The target was a HIT family protein from Clostridia.

Target sequence: MNCKYCQKRDYLLENEFAYAKFDTNPTTPGHMLIVPKRHVTDYNYLTEQEKEAMHQLVDMSKDALAGIYNPSDYNLSMNVCEANGQAEHLYFNLIPKYVEAENTNTEIA

Starting minibinder: SNKFNFDPKGYKRFIFPYDEKLGVRVVALVSGDQALIFIGADEEISEKEQEKIAEEVVEKLYKEYGIKIKNVEIHFPLLPQ

Modelled complex:
């Protein structure tokens, strides 16, 4: 199977069932992928142990990102199978959110 | 190969203030005598500089918290351009 996510390359964190890496094309600074080691294509096929392992890495990634990027919040999502672009290996997207710097031409309605 | 055996279930987070001189922020995740050190920088820095920063972190962990680190893994996340 020629799945790029089955091969742990350039990862930062791992545990028994999952690993975490930075996205090479990040949506925001610090965008991370949380990837199960097993080739799973649907969230409902994850074992409970795999789900726990992935969420453990989400928490650990947030701890690392907080001190580096100081984000205001996070978006957590997963890839979905769509027409034409069927996802073959499930992963979570952990995407930091940032509050824009306040400026003088703001929201006074 | 992975010769670093960090326990992801029981760690403490240490945040080091932004260093304006070096342009870096540092977070250490520590479990026992092992540390994962994340260095966030405004620009790329050499491996030699990364190692120097990690040594300073290890020294601060000892002096300020009494924690002796025996194994370090350095992560230098590349920032988007």
């Amino acid at each position: 199977m020629n799945c790029k996510y089955c091969q742990k390359r350039d990862y930062l964190l791992e545990n028994e069932f999952a690993y975490a890496k930075f996205d090479t094309n990040p949506t925001t600074p610090g965008h991370m992928l949380i990837v199960p080691k097993r080739h799973v294509t649907d969230y409902n096929y994850l074992t409970e142990q795999e789900k726990e392992a992935m969420h453990q890495l989400v928490d650990m990634s947030k701890d690392a990102l907080a001190g580096i990027y100081n984000p205001s919040d996070y978006n957590l999502s997963m890839n979905v199978c769509e027409a034409n672009g069927q996802a073959e290996h499930l992963y979570f997207n952990l995407i930091p959110k940032y509050v824009e710097a306040e400026n003088t031409n703001t929201e006074i309605a | 190969s992975n010769k670093f055996n960090f326990d992801p279930k029981g760690y403490k987070r240490f945040i080091f203030p932004y260093d304006e001189k070096l342009g870096v922020r540092v977070v250490a995740l520590v479990s026992g005598d092992q540390a994962l050190i994340f260095i966030g920088a405004d620009e790329e820095i050499s491996e030699k500089e990364q190692e120097k920063i990690a040594e300073e972190v290890v020294e601060k962990l000892y002096k300020e918290y009494g924690i002796k680190i025996k194994n370090v893994e350095i992560h230098f996340p590349l920032l988007p351009q």

None of these binders was made or tested; every structure and binding effect is a prediction.

## Tyr11Arg and Phe38Tyr

The first mutant combined Tyr11Arg and Phe38Tyr, and its predicted affinity was lower than the starting design's. In that parent, the binder's loop residue Tyr11 lay against the target's Met60 and Asp63 and hydrogen-bonded to the latter. Phe38, on the binder's third strand, sat among the target's Leu12, Leu13, Ala64 and Ile68. The mutant could not be placed reliably, so neither change could be singled out.

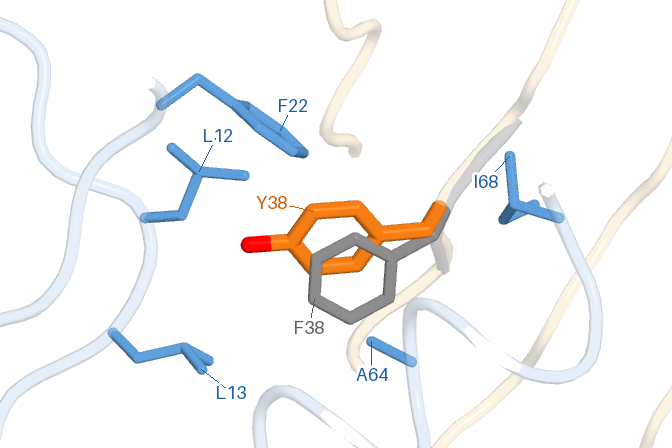
Phe38Tyr laid onto the parent's pose, with the old side chain gray, the new one orange, and target residues Leu12, Leu13, Phe22, Ala64 and Ile68 blue. Here and below, any dashes link polar atoms that lie close in one sampled model; the text follows the consensus of the predictions, so the two can differ.

## Pro77Ile

With Pro77Ile, computed binding went up sharply. Proline, on the binder's fourth strand, had touched the target's Phe22; isoleucine kept that contact and also reached Tyr69. A larger hydrophobic side chain that favors strands probably suited this aromatic patch. The mutant became the parent.

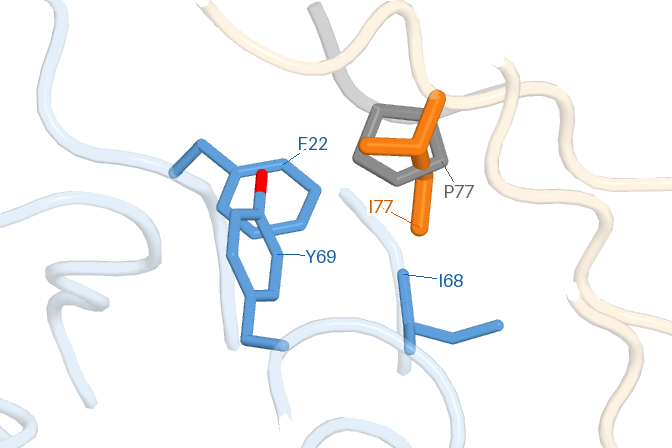
Pro77Ile beside the target's Phe22, Ile68 and Tyr69.

## Phe38Tyr and Glu56Asn

The mutant carrying Phe38Tyr and Glu56Asn outperformed the parent in silico. Tyr38 stayed against the target's Leu12 and Ala64, traded Ile68 for Leu13, and hydrogen-bonded to the backbone of Leu12, which phenylalanine's side chain cannot do. Position 56, on the binder's helix, made no lasting target contact as either residue. The added hydroxyl was the likelier explanation, though it had not been tried alone. Both changes were kept.

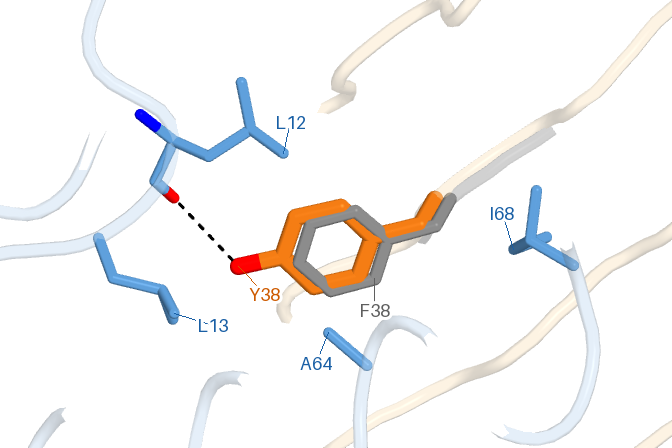
Phe38Tyr among the target's Leu12, Leu13, Ala64 and Ile68.

## Phe6Ile and Leu36Asn

Phe6Ile with Leu36Asn came out behind in the prediction. Binder loop position 6 still touched the target's Met60, but with a smaller side chain. On the third strand, Leu36 had grazed the target's Leu13 and Met60, whereas asparagine made no stable contact. The binder's Phe4 picked up the target's Asn15 and Glu16, while its Leu29 lost Asp63. Either change may have thinned the hydrophobic cover around Met60.

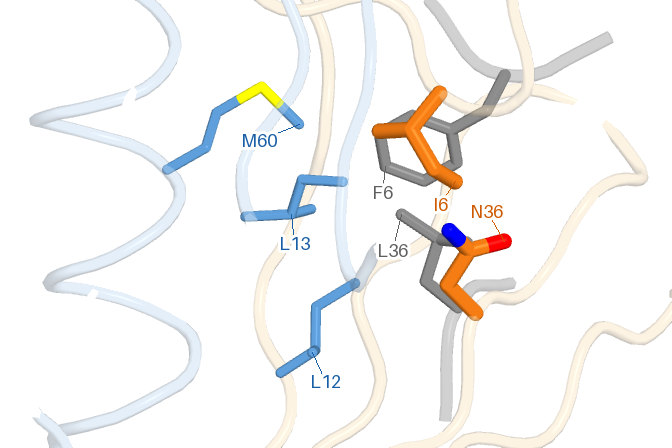
Phe6Ile and Leu36Asn with the target's Leu12, Leu13 and Met60.

## Pro8Lys and Ile77Thr

Predicted affinity was much lower with Pro8Lys and Ile77Thr, and no dependable binding pose emerged. The parent's loop residue Pro8 had rested on the target's Asn15 and Met60, and its Ile77 on Phe22, Ile68 and Tyr69. Lysine brought a long, charged chain to one site, and threonine a smaller, polar one to the other. Either could have been responsible.

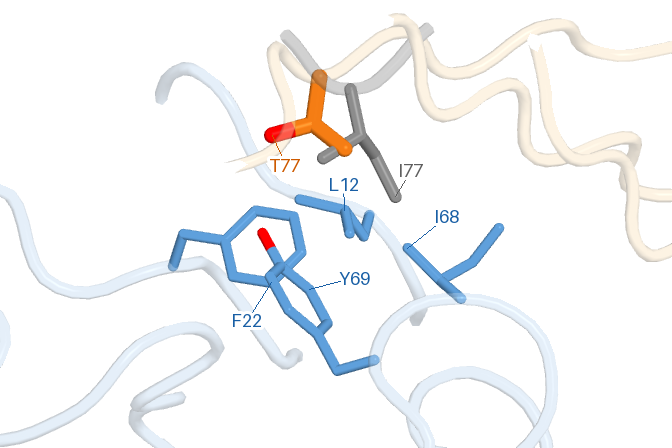
Ile77Thr near the target's Leu12, Phe22, Ile68 and Tyr69.

## Tyr38Phe

On its own, Tyr38Phe sent computed binding down. The ring kept the target's Leu12, Leu13 and Ala64 and regained Ile68, but the hydrogen bond to the Leu12 backbone disappeared, as did the contact between the binder's Leu29 and the target's Asp63. This reversal suggested that the hydroxyl was useful in this parent, so Tyr38 stayed.

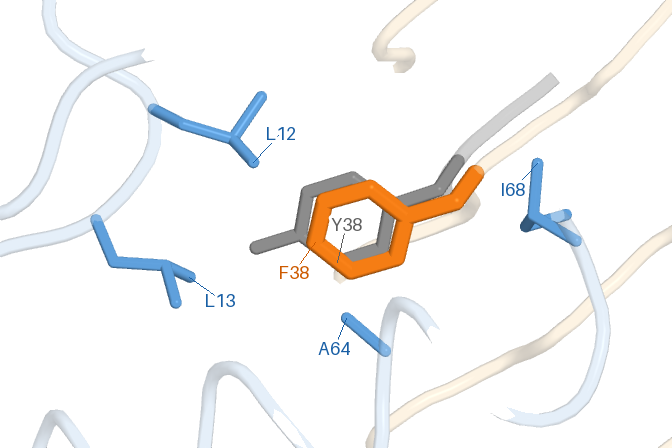
Tyr38Phe with the target's Leu12, Leu13, Ala64 and Ile68.

## Tyr11Pro

The Tyr11Pro mutant underperformed by a wide margin in silico, and its position on the target became uncertain. Proline has neither the aromatic ring nor the hydroxyl with which tyrosine could cover the target's Met60 and hydrogen-bond to Asp63. Its constrained backbone may also have reshaped the binder's loop.

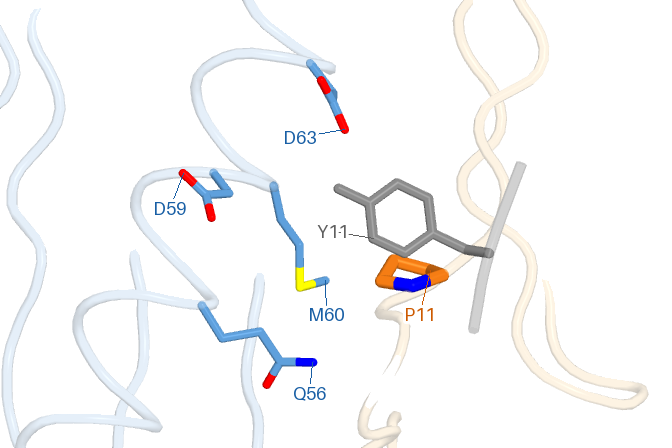
Tyr11Pro facing the target's Gln56, Asp59, Met60 and Asp63.

## Val27Ile

Val27Ile, on the binder's second strand, gave a far lower predicted affinity. Both side chains touched the target's Gly67 and Ile68, but the binder's Ile15 lost Gly67 and its Leu29 lost Asp63. Glycine lets a partner approach a helix very closely, so even slightly more bulk may have pushed the binder's sheet away.

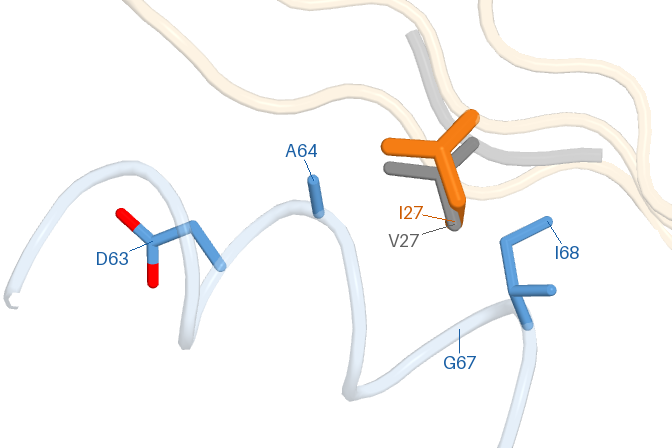
Val27Ile against the target's Asp63, Ala64, Gly67 and Ile68.

## Pro8Thr and Tyr38Phe

Pairing Pro8Thr with Tyr38Phe produced a mutant that came out ahead in the prediction. Thr8 kept proline's contacts with the target's Asn15 and Met60, added Leu57, and hydrogen-bonded to Asn15 and Gln56. Phe38 gave up Leu12, backbone bond included, and touched Leu13, Ala64 and Ile68. Elsewhere, the binder's Tyr11 gained a hydrogen bond to the Met60 backbone, and its Leu29 shifted from Asp63 to Met60.

Because Tyr38Phe alone had hurt the same parent, the gain probably came from threonine, which can both pack and hydrogen-bond at this partly polar site. Both changes passed into the new parent.

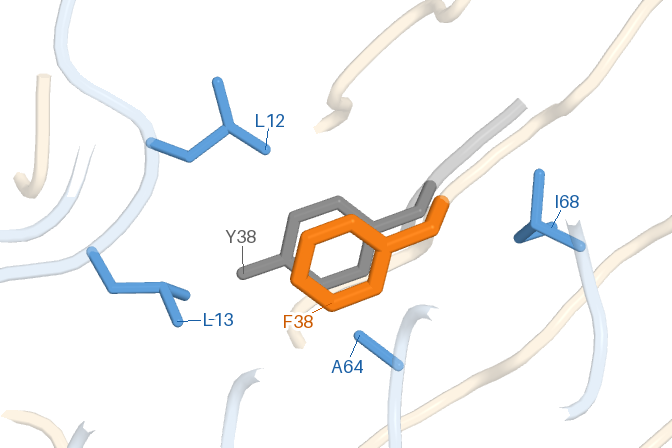
Tyr38Phe surrounded by the target's Leu12, Leu13, Ala64 and Ile68.

## Tyr11Pro and His75Lys

Computed binding went down steeply for Tyr11Pro plus His75Lys. On the fourth strand, Lys75 matched histidine's contact and backbone hydrogen bond with the target's Leu12. Pro11, however, lost tyrosine's hold on Met60 and Asp63, and the nearby binder residue Thr8 lost its bonds to Asn15 and Gln56. The binder's Ile15 and Ile77 gained the target's Ala66 and Leu12, respectively, but that apparently could not offset the disturbed loop.

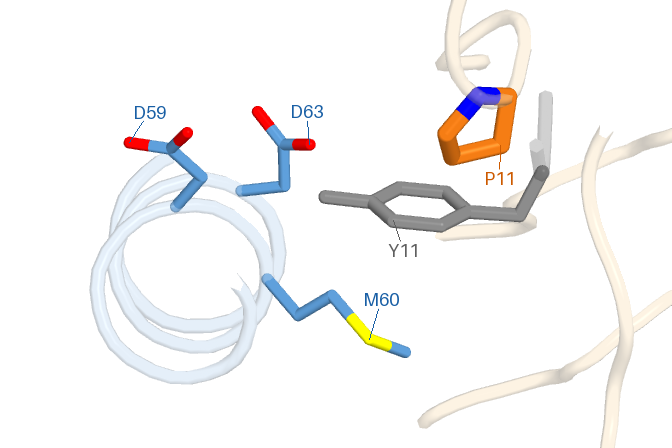
Tyr11Pro with the target's Asp59, Met60 and Asp63.

## Tyr11Pro in the Thr8 parent

Made alone in this parent, Tyr11Pro again left predicted affinity much lower, with no trustworthy pose. Removing the tyrosine that engaged the target's Met60 and Asp63 in favor of proline was therefore enough for a large loss, without any change at binder position 75.

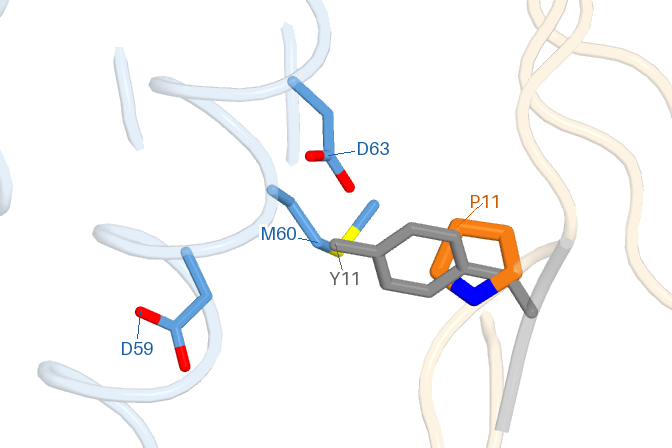
Tyr11Pro opposite the target's Asp59, Met60 and Asp63.

## Glu64Leu and His75Lys

A mutant with Glu64Leu and His75Lys finished about level with the parent in silico. Binder position 64, on the helix, had no persistent target contact before or after. Lys75 again preserved the contact and backbone bond with the target's Leu12, suggesting that either histidine or lysine could serve there. Neither change was kept.

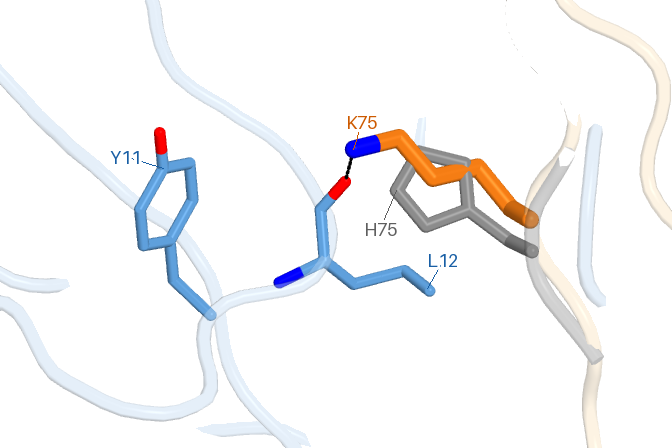
His75Lys beside the target's Tyr11 and Leu12.

## Asn2Met and Leu29Asn

Asn2Met together with Leu29Asn fell far behind in the prediction. Near the binder's N-terminus, Asn2 had only brushed the target's Tyr11 and Glu14, and methionine found no regular partner. On the second strand, Asn29 still touched the target's Met60, which the binder's Leu36 now reached too. A polar amide in place of leucine against methionine was a plausible cause, but the contacts alone did not explain so large a drop.

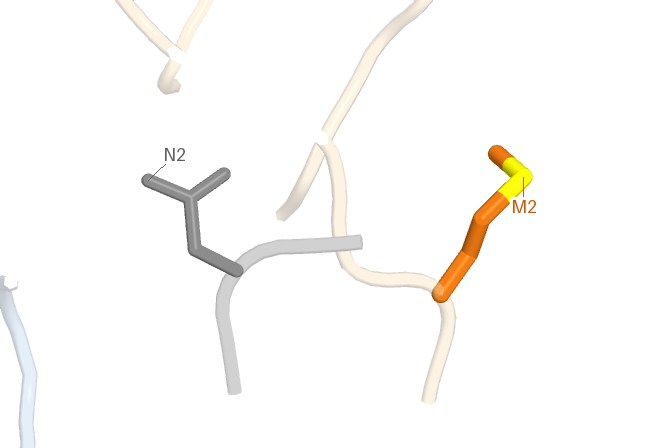
Asn2Met, with the old binder laid onto the new pose and no target residue close enough to draw.

## Val57Thr

Val57Thr left computed binding essentially unchanged. Neither residue at this position on the binder's helix made sustained contact with the target, and threonine is close to valine in shape. The parent was retained.

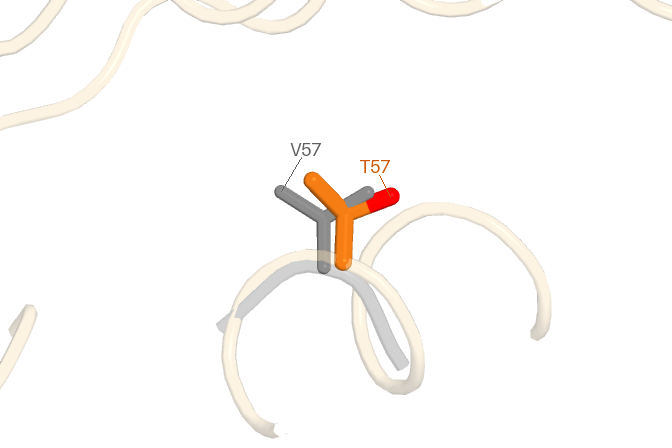
Val57Thr, with no target residue near enough to be shown.

## Arg25Met and Phe38Asn

With Arg25Met and Phe38Asn, the mutant underperformed heavily in silico and could not be positioned with confidence. The parent's Arg25, on the second strand, had leaned on the target's Ile68, while its Phe38 covered Leu13, Ala64 and Ile68. Small, polar asparagine seemed a poor match for that hydrophobic patch, although losing arginine may also have mattered.

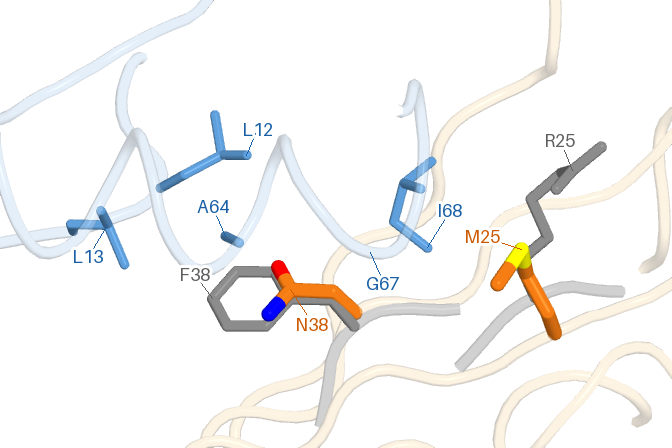
Phe38Asn and Arg25Met with the target's Leu12, Leu13, Ala64, Gly67 and Ile68.

## Arg25Ile and Phe38Asn

Predicted affinity was far lower for Arg25Ile with Phe38Asn, and the pose was again unresolved. Isoleucine could in principle have packed against the target's Ile68, yet it fared like methionine. The shared Phe38Asn change was the natural suspect, but both mutants also lacked the binder's Arg25, so the effects could not be separated.

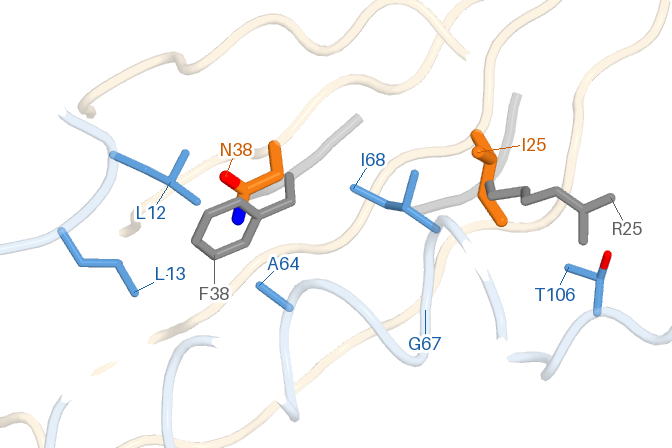
Phe38Asn and Arg25Ile with the target's Leu12, Leu13, Ala64, Gly67, Ile68 and Thr106.

## What this target wants

The best design carried Pro8Thr, Glu56Asn and Pro77Ile, with position 38 back at phenylalanine. It came out far ahead of the start in the prediction, with a confidently modelled interface.

Final sequence: SNKFNFDTKGYKRFIFPYDEKLGVRVVALVSGDQALIFIGADEEISEKEQEKIAENVVEKLYKEYGIKIKNVEIHFILLPQ

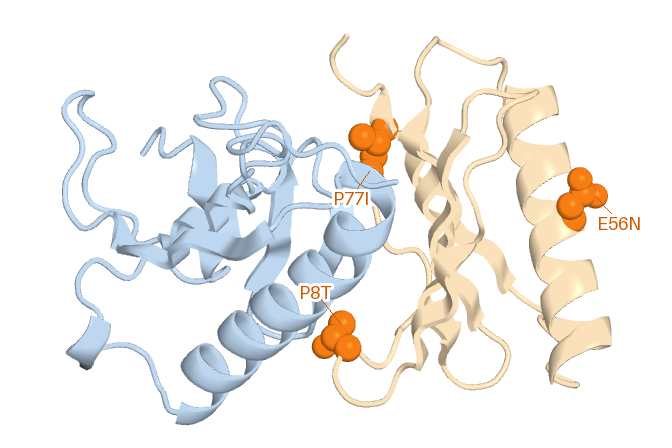
The final complex, with the target pale blue, the binder pale orange, and side chains that differ from the start as orange spheres.

Along the binder's sheet, the predictions favored isoleucine at 77 against the target's Phe22, Ile68 and Tyr69, and compact valine at 27 against Gly67. They also favored an aromatic ring at 38 over the target's Leu13 and Ala64: tyrosine had the edge in the direct comparison, though the best design used phenylalanine. Binder position 75 met the target's Leu12 as either histidine or lysine.

In the binder's loop, the predictions favored side chains that both pack and hydrogen-bond: threonine at 8 for the target's Asn15 and Gln56, and tyrosine at 11 for Met60 and Asp63. The binder's Phe6 and Leu29 added hydrophobic cover on Met60, and its Arg13, never varied, formed a salt bridge with Asp63.

The clearest things to avoid were proline at binder position 11 and the extra bulk of isoleucine at 27. Small polar residues at 29, 36, 38 and 77 also accompanied lower predicted affinity, though always alongside another change. Positions 56, 57 and 64 on the binder's helix made no lasting target contact and showed no clear benefit of their own.